# Reshaping a minibinder's interface with a carrier protein

Our target is a carrier domain-containing protein from Actinomycetes, or possibly one domain of it.

Here is the target's sequence: MDSSALRTKILDLAIAAGDGSVTAEELAEAGYSLRDVGYSSLSYMRLIDSIENEVGVYLDPEAAIEHYETIDSVTALVLAGGTGTDA

And here is our starting minibinder: PSEEEEEEYYEELKRRLIRIGVIAFRILVGDIVLKVSKSEVMENYKKLFSSKEFKDFLDSLGMPEEYREELLKELLEALKKAFPELLEEKLQ

Predicted complex (target, then binder):
């Protein structure tokens, strides 16, 4: 998948996973940092679930948690680990 | 679907949710573990798992009500196991 298209998809999923707690504008103003917008544990669970379902990838629980800091870092994780290269 | 296929589906869904929950847990606790007690963190997660929002999340995944008690018990146990590594974080 094109990385720009994937980023857009992940951004949309992250906003939906917030379930009204986060707007695209708030996230952009926070530098796309999920931590800085106060993303809840449930929001992270929703996000991970939706990424796996919508992109069709497996997110490795041993991957460094810093990959979840921003939309860009999540996108990079998905591009690198979510392709299922070892499936 | 057979009863064995349904049980397999539930087991896979449960394992997946536990994995996802552990990731979310590590993200949040890894940031603040030095500032809050284990009991406060676990209490907050018990509240989360009892919330309408979490119930709605499980509804969206198709988790039948009859399997949720077991899921929540196993999820909390997985978080406790992940948490002891962090508790030994006396800054390493």

Every structure and effect comes from a computer model's view of the interface, not from measurement.

## Along the binder's first helix

We begin with R19->W/I23->R, and the predicted effect on binding is strongly detrimental. Binder R19 makes a salt bridge with target E52, hydrogen-bonds to the L59 backbone, and rests against Y58 and P61. Tryptophan keeps only P61. The binder's new R23 picks up both polar bonds but leaves target Y68, so simply relocating those bonds seems insufficient. The starting design remains the running best, and we build on it until a mutant beats it.

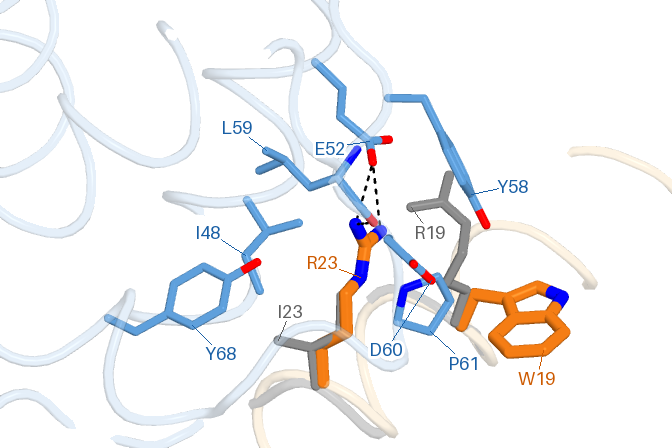
Here are R19->W/I23->R, old side chains gray and new ones orange, with target residues including E52, L59 and P61 in blue. Throughout, dashed lines are the polar contacts of just the one model drawn; a bond that most other predictions lack is treated as absent in the text.

For predicted binding, I27->L is detrimental. Both side chains touch target Y44, I65 and Y68, so the contacts don't explain the drop. Perhaps isoleucine's branching fits better.

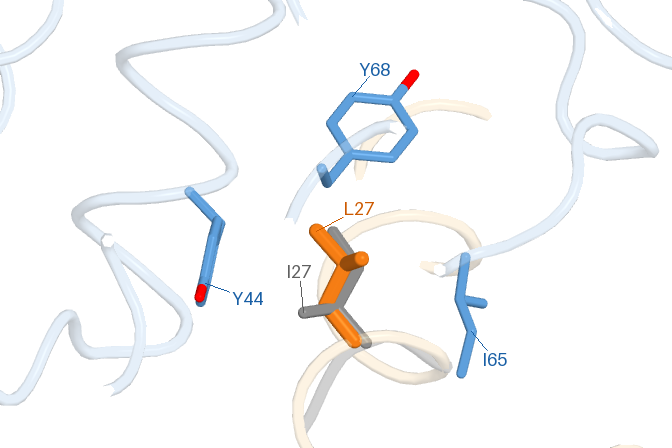
I27->L appears beside target Y44, I65 and Y68.

Put simply, R26->G/D31->V is expected to make the binder stick less tightly. Glycine gives up a hydrogen bond to the target's P61 backbone, and valine touches target R35 but cannot keep aspartate's salt bridge. Binder Y45 also loses its hydrogen bond to target S41. Any of these losses could matter.

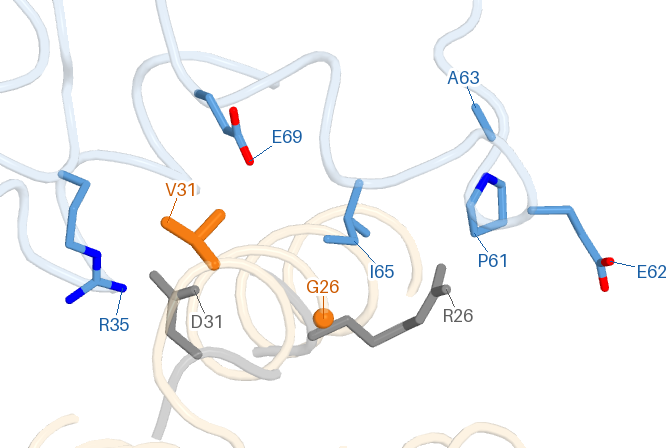
R26->G/D31->V is shown with target residues including R35, P61 and I65.

## The arginines and the neighboring helices

Per the model, R19->V/F54->L moves binding sharply downward. Valine, short and uncharged, keeps only target P61 from arginine's partners. On the binder's third helix, leucine holds target L42 but misses M45, which phenylalanine reaches. Binder Y45 leaves target S41 too, and we cannot divide the blame.

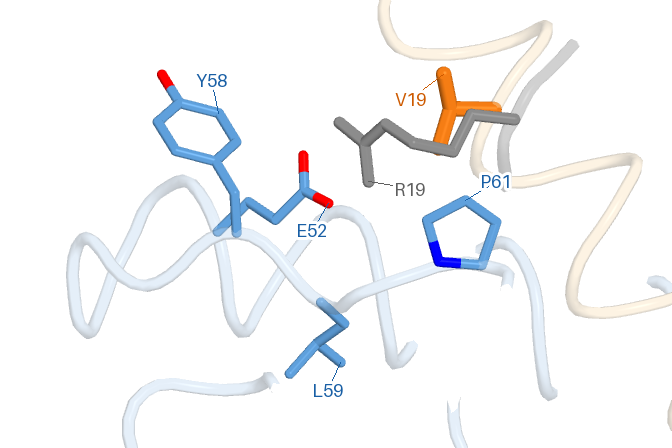
We see R19->V with target E52, Y58, L59 and P61.

With E53->Q, the binder is predicted to rank alongside the running best. Charged or neutral, this third-helix residue only grazes target L42 and R46, which may explain the indifference. We keep the glutamate.

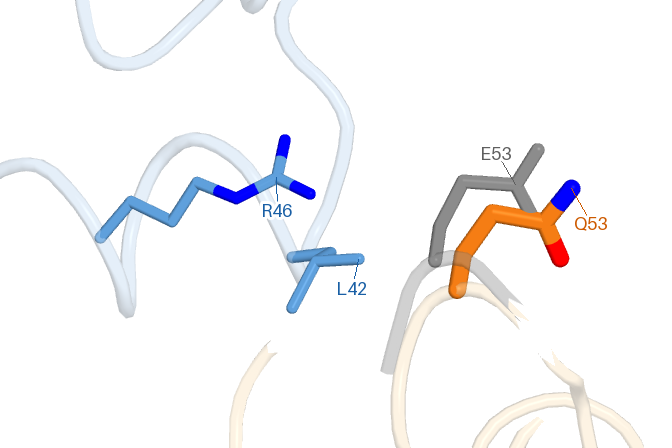
E53->Q appears near target L42 and R46.

The computed effect of R16->A/L48->I is strongly detrimental. On the first helix, binder R16 forms salt bridges with target D49 and E52 and hydrogen-bonds to N53 and the D49 backbone. Alanine does none of this. On the second helix, isoleucine merely brushes target L42, where leucine sits snugly. I suspect the lost charge pairs, though this mutant doesn't isolate them.

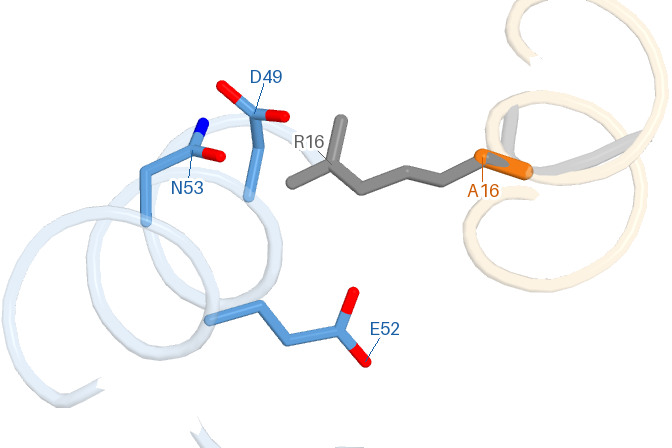
R16->A is shown with target D49, E52 and N53.

For modelled binding, R19->V/I20->M is detrimental. Methionine covers the same target residues as isoleucine: M45, I48 and D49. Valine again forfeits the bonds to target E52 and L59, while binder R16 and Y45 each lose a hydrogen bond. Notice that replacing binder R19 repeatedly accompanies a decline, suggesting that its reach and charge suit this acidic spot.

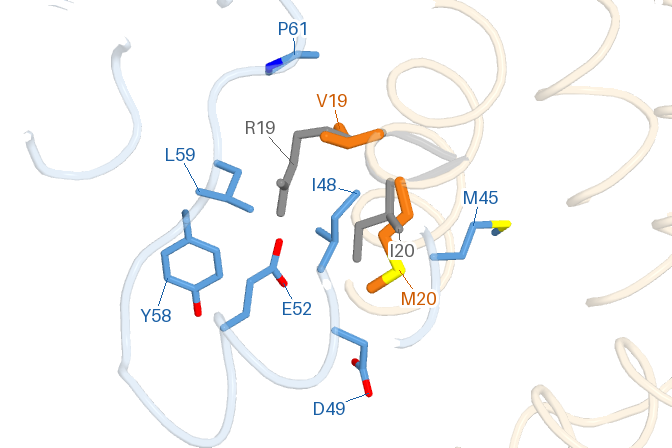
We see R19->V/I20->M with target residues including M45, D49, E52 and L59.

## Around target S41, Y44 and M45

In plain terms, L48->F makes the predicted grip looser. The ring extends beyond target L42 to S41 and M45, but binder Y45 loses target S41, and binder A24 loses target Y44. A bigger side chain may be gaining contacts at its neighbors' expense.

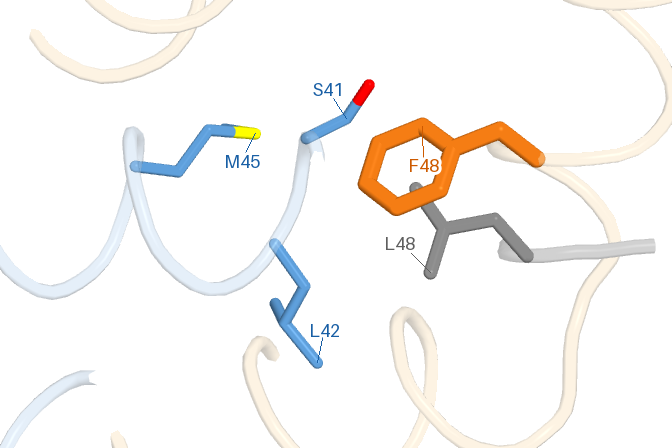
L48->F appears with target S41, L42 and M45.

After I27->Y, the model moves binding neither up nor down. Tyrosine retains isoleucine's partners and adds hydrogen bonds to target R35 and E69. Meanwhile, binder A24 and L48 lose target Y44 and L42, respectively. Gains and losses may cancel, and we stay with isoleucine.

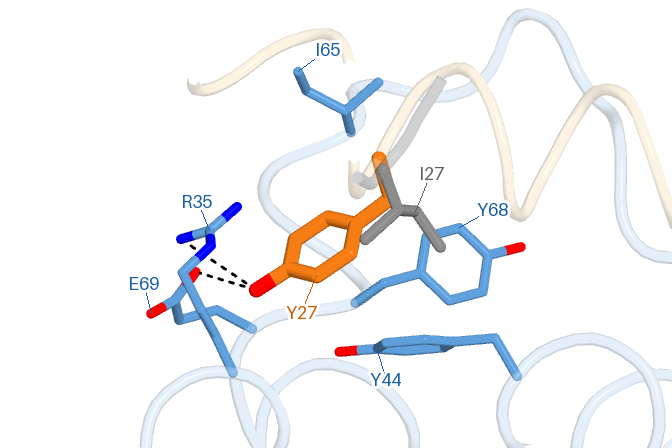
I27->Y is shown among target R35, Y44, I65, Y68 and E69.

With A24->M/F57->W, the binder is predicted to rank above the running best. On the first helix, alanine reaches only target Y44, whereas flexible methionine spans S41, Y44 and M45. On the third, tryptophan lays a broader ring against phenylalanine's target partners, L42, M45, R46 and D49. Fuller coverage of this largely nonpolar patch is a plausible reason, though neither substitution can claim the credit alone. We carry both forward as the new running best.

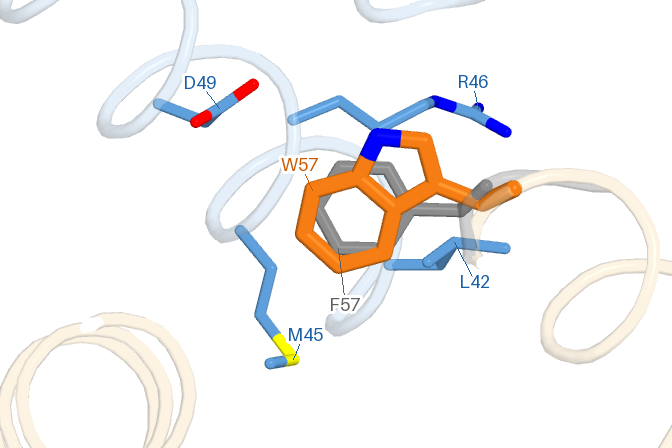
We see F57->W against target L42, M45, R46 and D49.

## Along the target helix bearing M45 and D49

The predicted effect of R16->K/F54->H is detrimental. Lysine preserves the salt bridge to target D49 but not the one to E52. Histidine, smaller and more polar than phenylalanine, only skims target L42 and M45. The cost could lie in losing arginine's broad charged group, the nonpolar contact, or both.

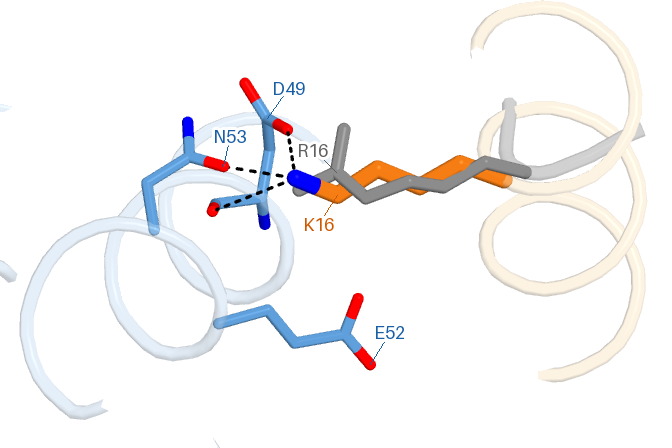
R16->K appears with target D49, E52 and N53.

For computed binding, R26->M/W57->Q is severely detrimental. In the running best, binder R26 bonds to the target's P61 backbone and touches I65, while binder W57 covers the patch around target M45. The model cannot place this mutant reliably, so its contacts are unknown. Removing both a hydrogen-bond donor and a large ring plausibly undermines two separate footholds.

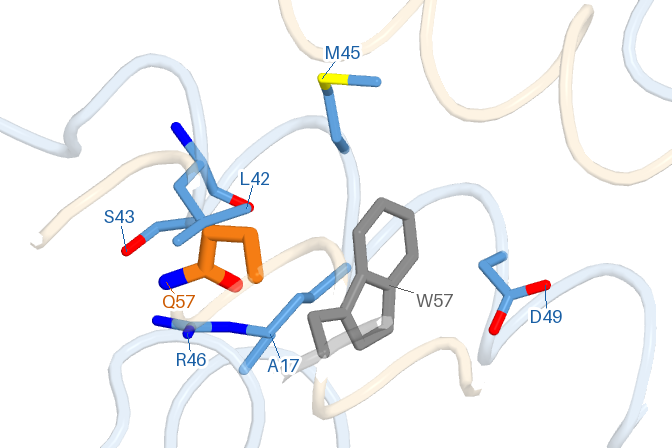
W57->Q is laid onto the earlier design's pose, near target residues including L42, M45, R46 and D49.

Put simply, M24->F is expected to make the binder stick far less tightly. Phenylalanine still meets target S41, Y44 and M45, but binder R16 loses its salt bridge to target E52, and binder I27 loses target I65. The rigid ring may shift the helix where methionine can bend to fit.

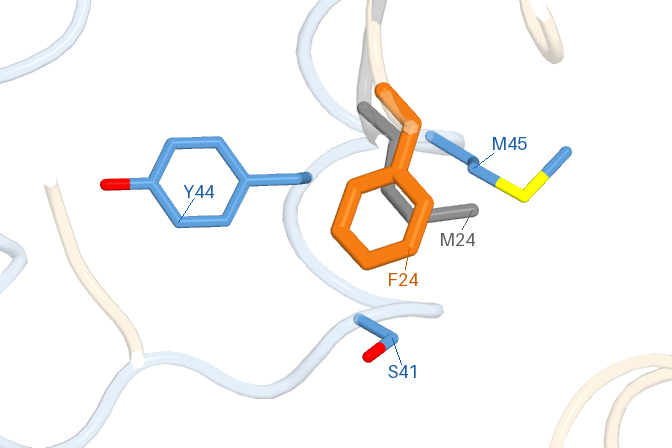
M24->F is shown with target S41, Y44 and M45.

Per the model, W57->Y moves binding downward. Tyrosine keeps target L42 and R46 and hydrogen-bonds to D49, but gives up M45. Both phenylalanine and tryptophan reach that methionine, so covering it may be worth more than the added bond.

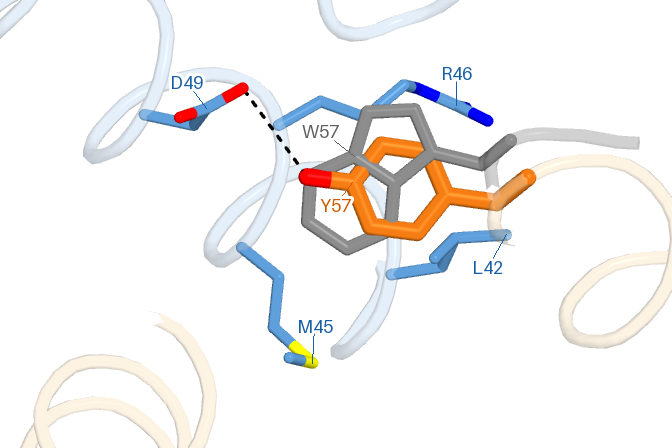
We see W57->Y beside target L42, M45, R46 and D49.

## The rim of the interface and beyond

With K46->R, the binder is expected to rank above the running best. Neither lysine nor arginine at this position on the binder's second helix makes lasting contact with the target, so the contacts offer no explanation. We carry the substitution forward, together with binder M24 and W57.

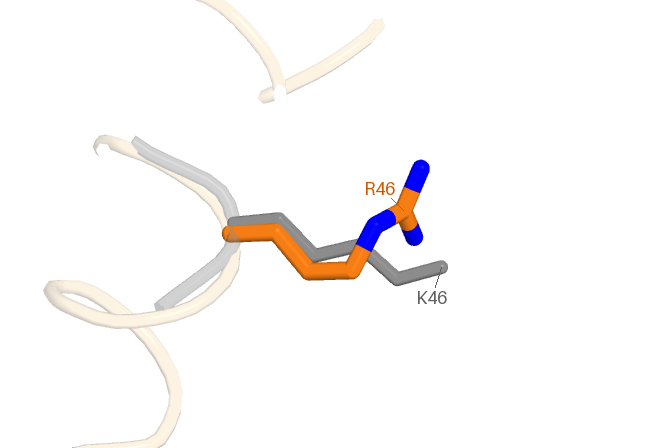
K46->R appears with no target residue close enough to draw.

The modelled effect of D31->K/Y45->F is detrimental. Binder D31 pairs with target R35, and lysine turns that salt bridge into a meeting of positive charges. On the binder's second helix, phenylalanine lacks the hydroxyl that bonds to target S41 and scarcely reaches it. Both changes probably contribute.

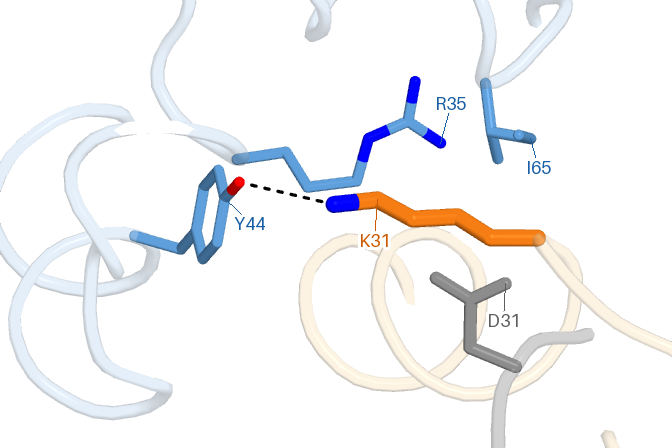
D31->K is shown near target R35, Y44 and I65, with the old binder laid onto the new pose.

For predicted binding, E74->R is detrimental. This position on the binder's fourth helix has no persistent target partner with either charge. Yet binder M24 and L28 lose target Y44, and binder Y45 loses its bond to target S41. The effect looks indirect, by a route the contacts don't reveal.

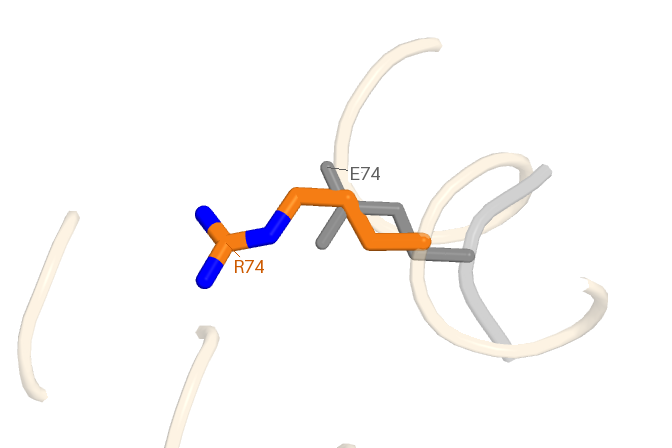
We see E74->R, with no target residue near enough to include.

In plain terms, I18->V/G30->N loosens the predicted grip. Both sit on the binder's first helix. Position 18 has no stable target contact before or after, while asparagine reaches target I65, which glycine does not. Again the binder's M24 and L28 lose target Y44, and its Y45 loses the bond to target S41, which may outweigh the gain.

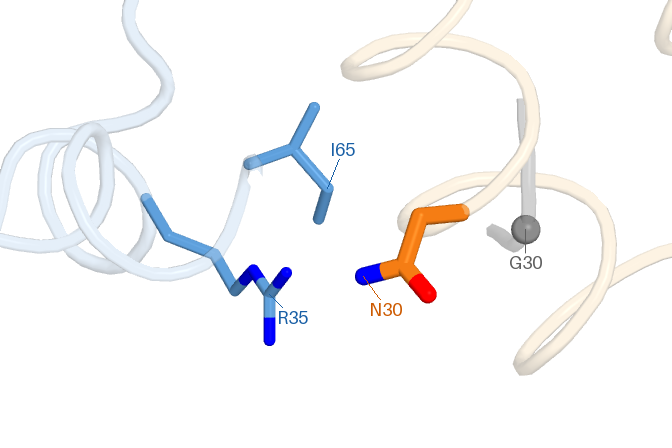
G30->N appears with target R35 and I65.

## The interface as a whole

Our overall best carries A24->M/K46->R/F57->W. It is predicted to bind far better than the starting design, and the model is confident in its interface.

Here is its sequence: PSEEEEEEYYEELKRRLIRIGVIMFRILVGDIVLKVSKSEVMENYRKLFSSKEFKDWLDSLGMPEEYREELLKELLEALKKAFPELLEEKLQ

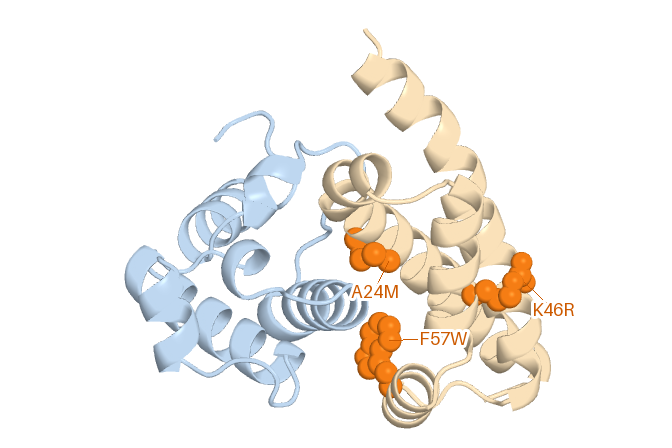
The whole final complex shows the target in pale blue, the binder in pale orange, and side chains that differ from the start as orange spheres.

So what does this target want? The predictions favor matching charges: arginines at binder positions 16 and 19 facing the acidic patch of target D49 and E52, and aspartate at binder position 31 facing target R35. They also favor hydrogen bonds from binder R26 to the target's P61 and A63 backbone, and from binder Y45 to target S41. Remember that these preferences come from paired substitutions.

For the nonpolar center, they favor aliphatic side chains at binder positions 20, 23, 27 and 28, lying across target Y44, M45, I48 and Y68, with tyrosine tolerated at 27. Flexible methionine suits binder position 24, while binder F54 and W57 supply aromatic cover for target L42 and M45. Arginine is preferred at binder position 46, for reasons that remain unclear.

In the binder, the predictions discourage phenylalanine at 24 or 48, leucine at 27, more polar replacements at 54 or 57, and a positive charge facing target R35. And when a substitution adds a contact, check what its neighbors lose.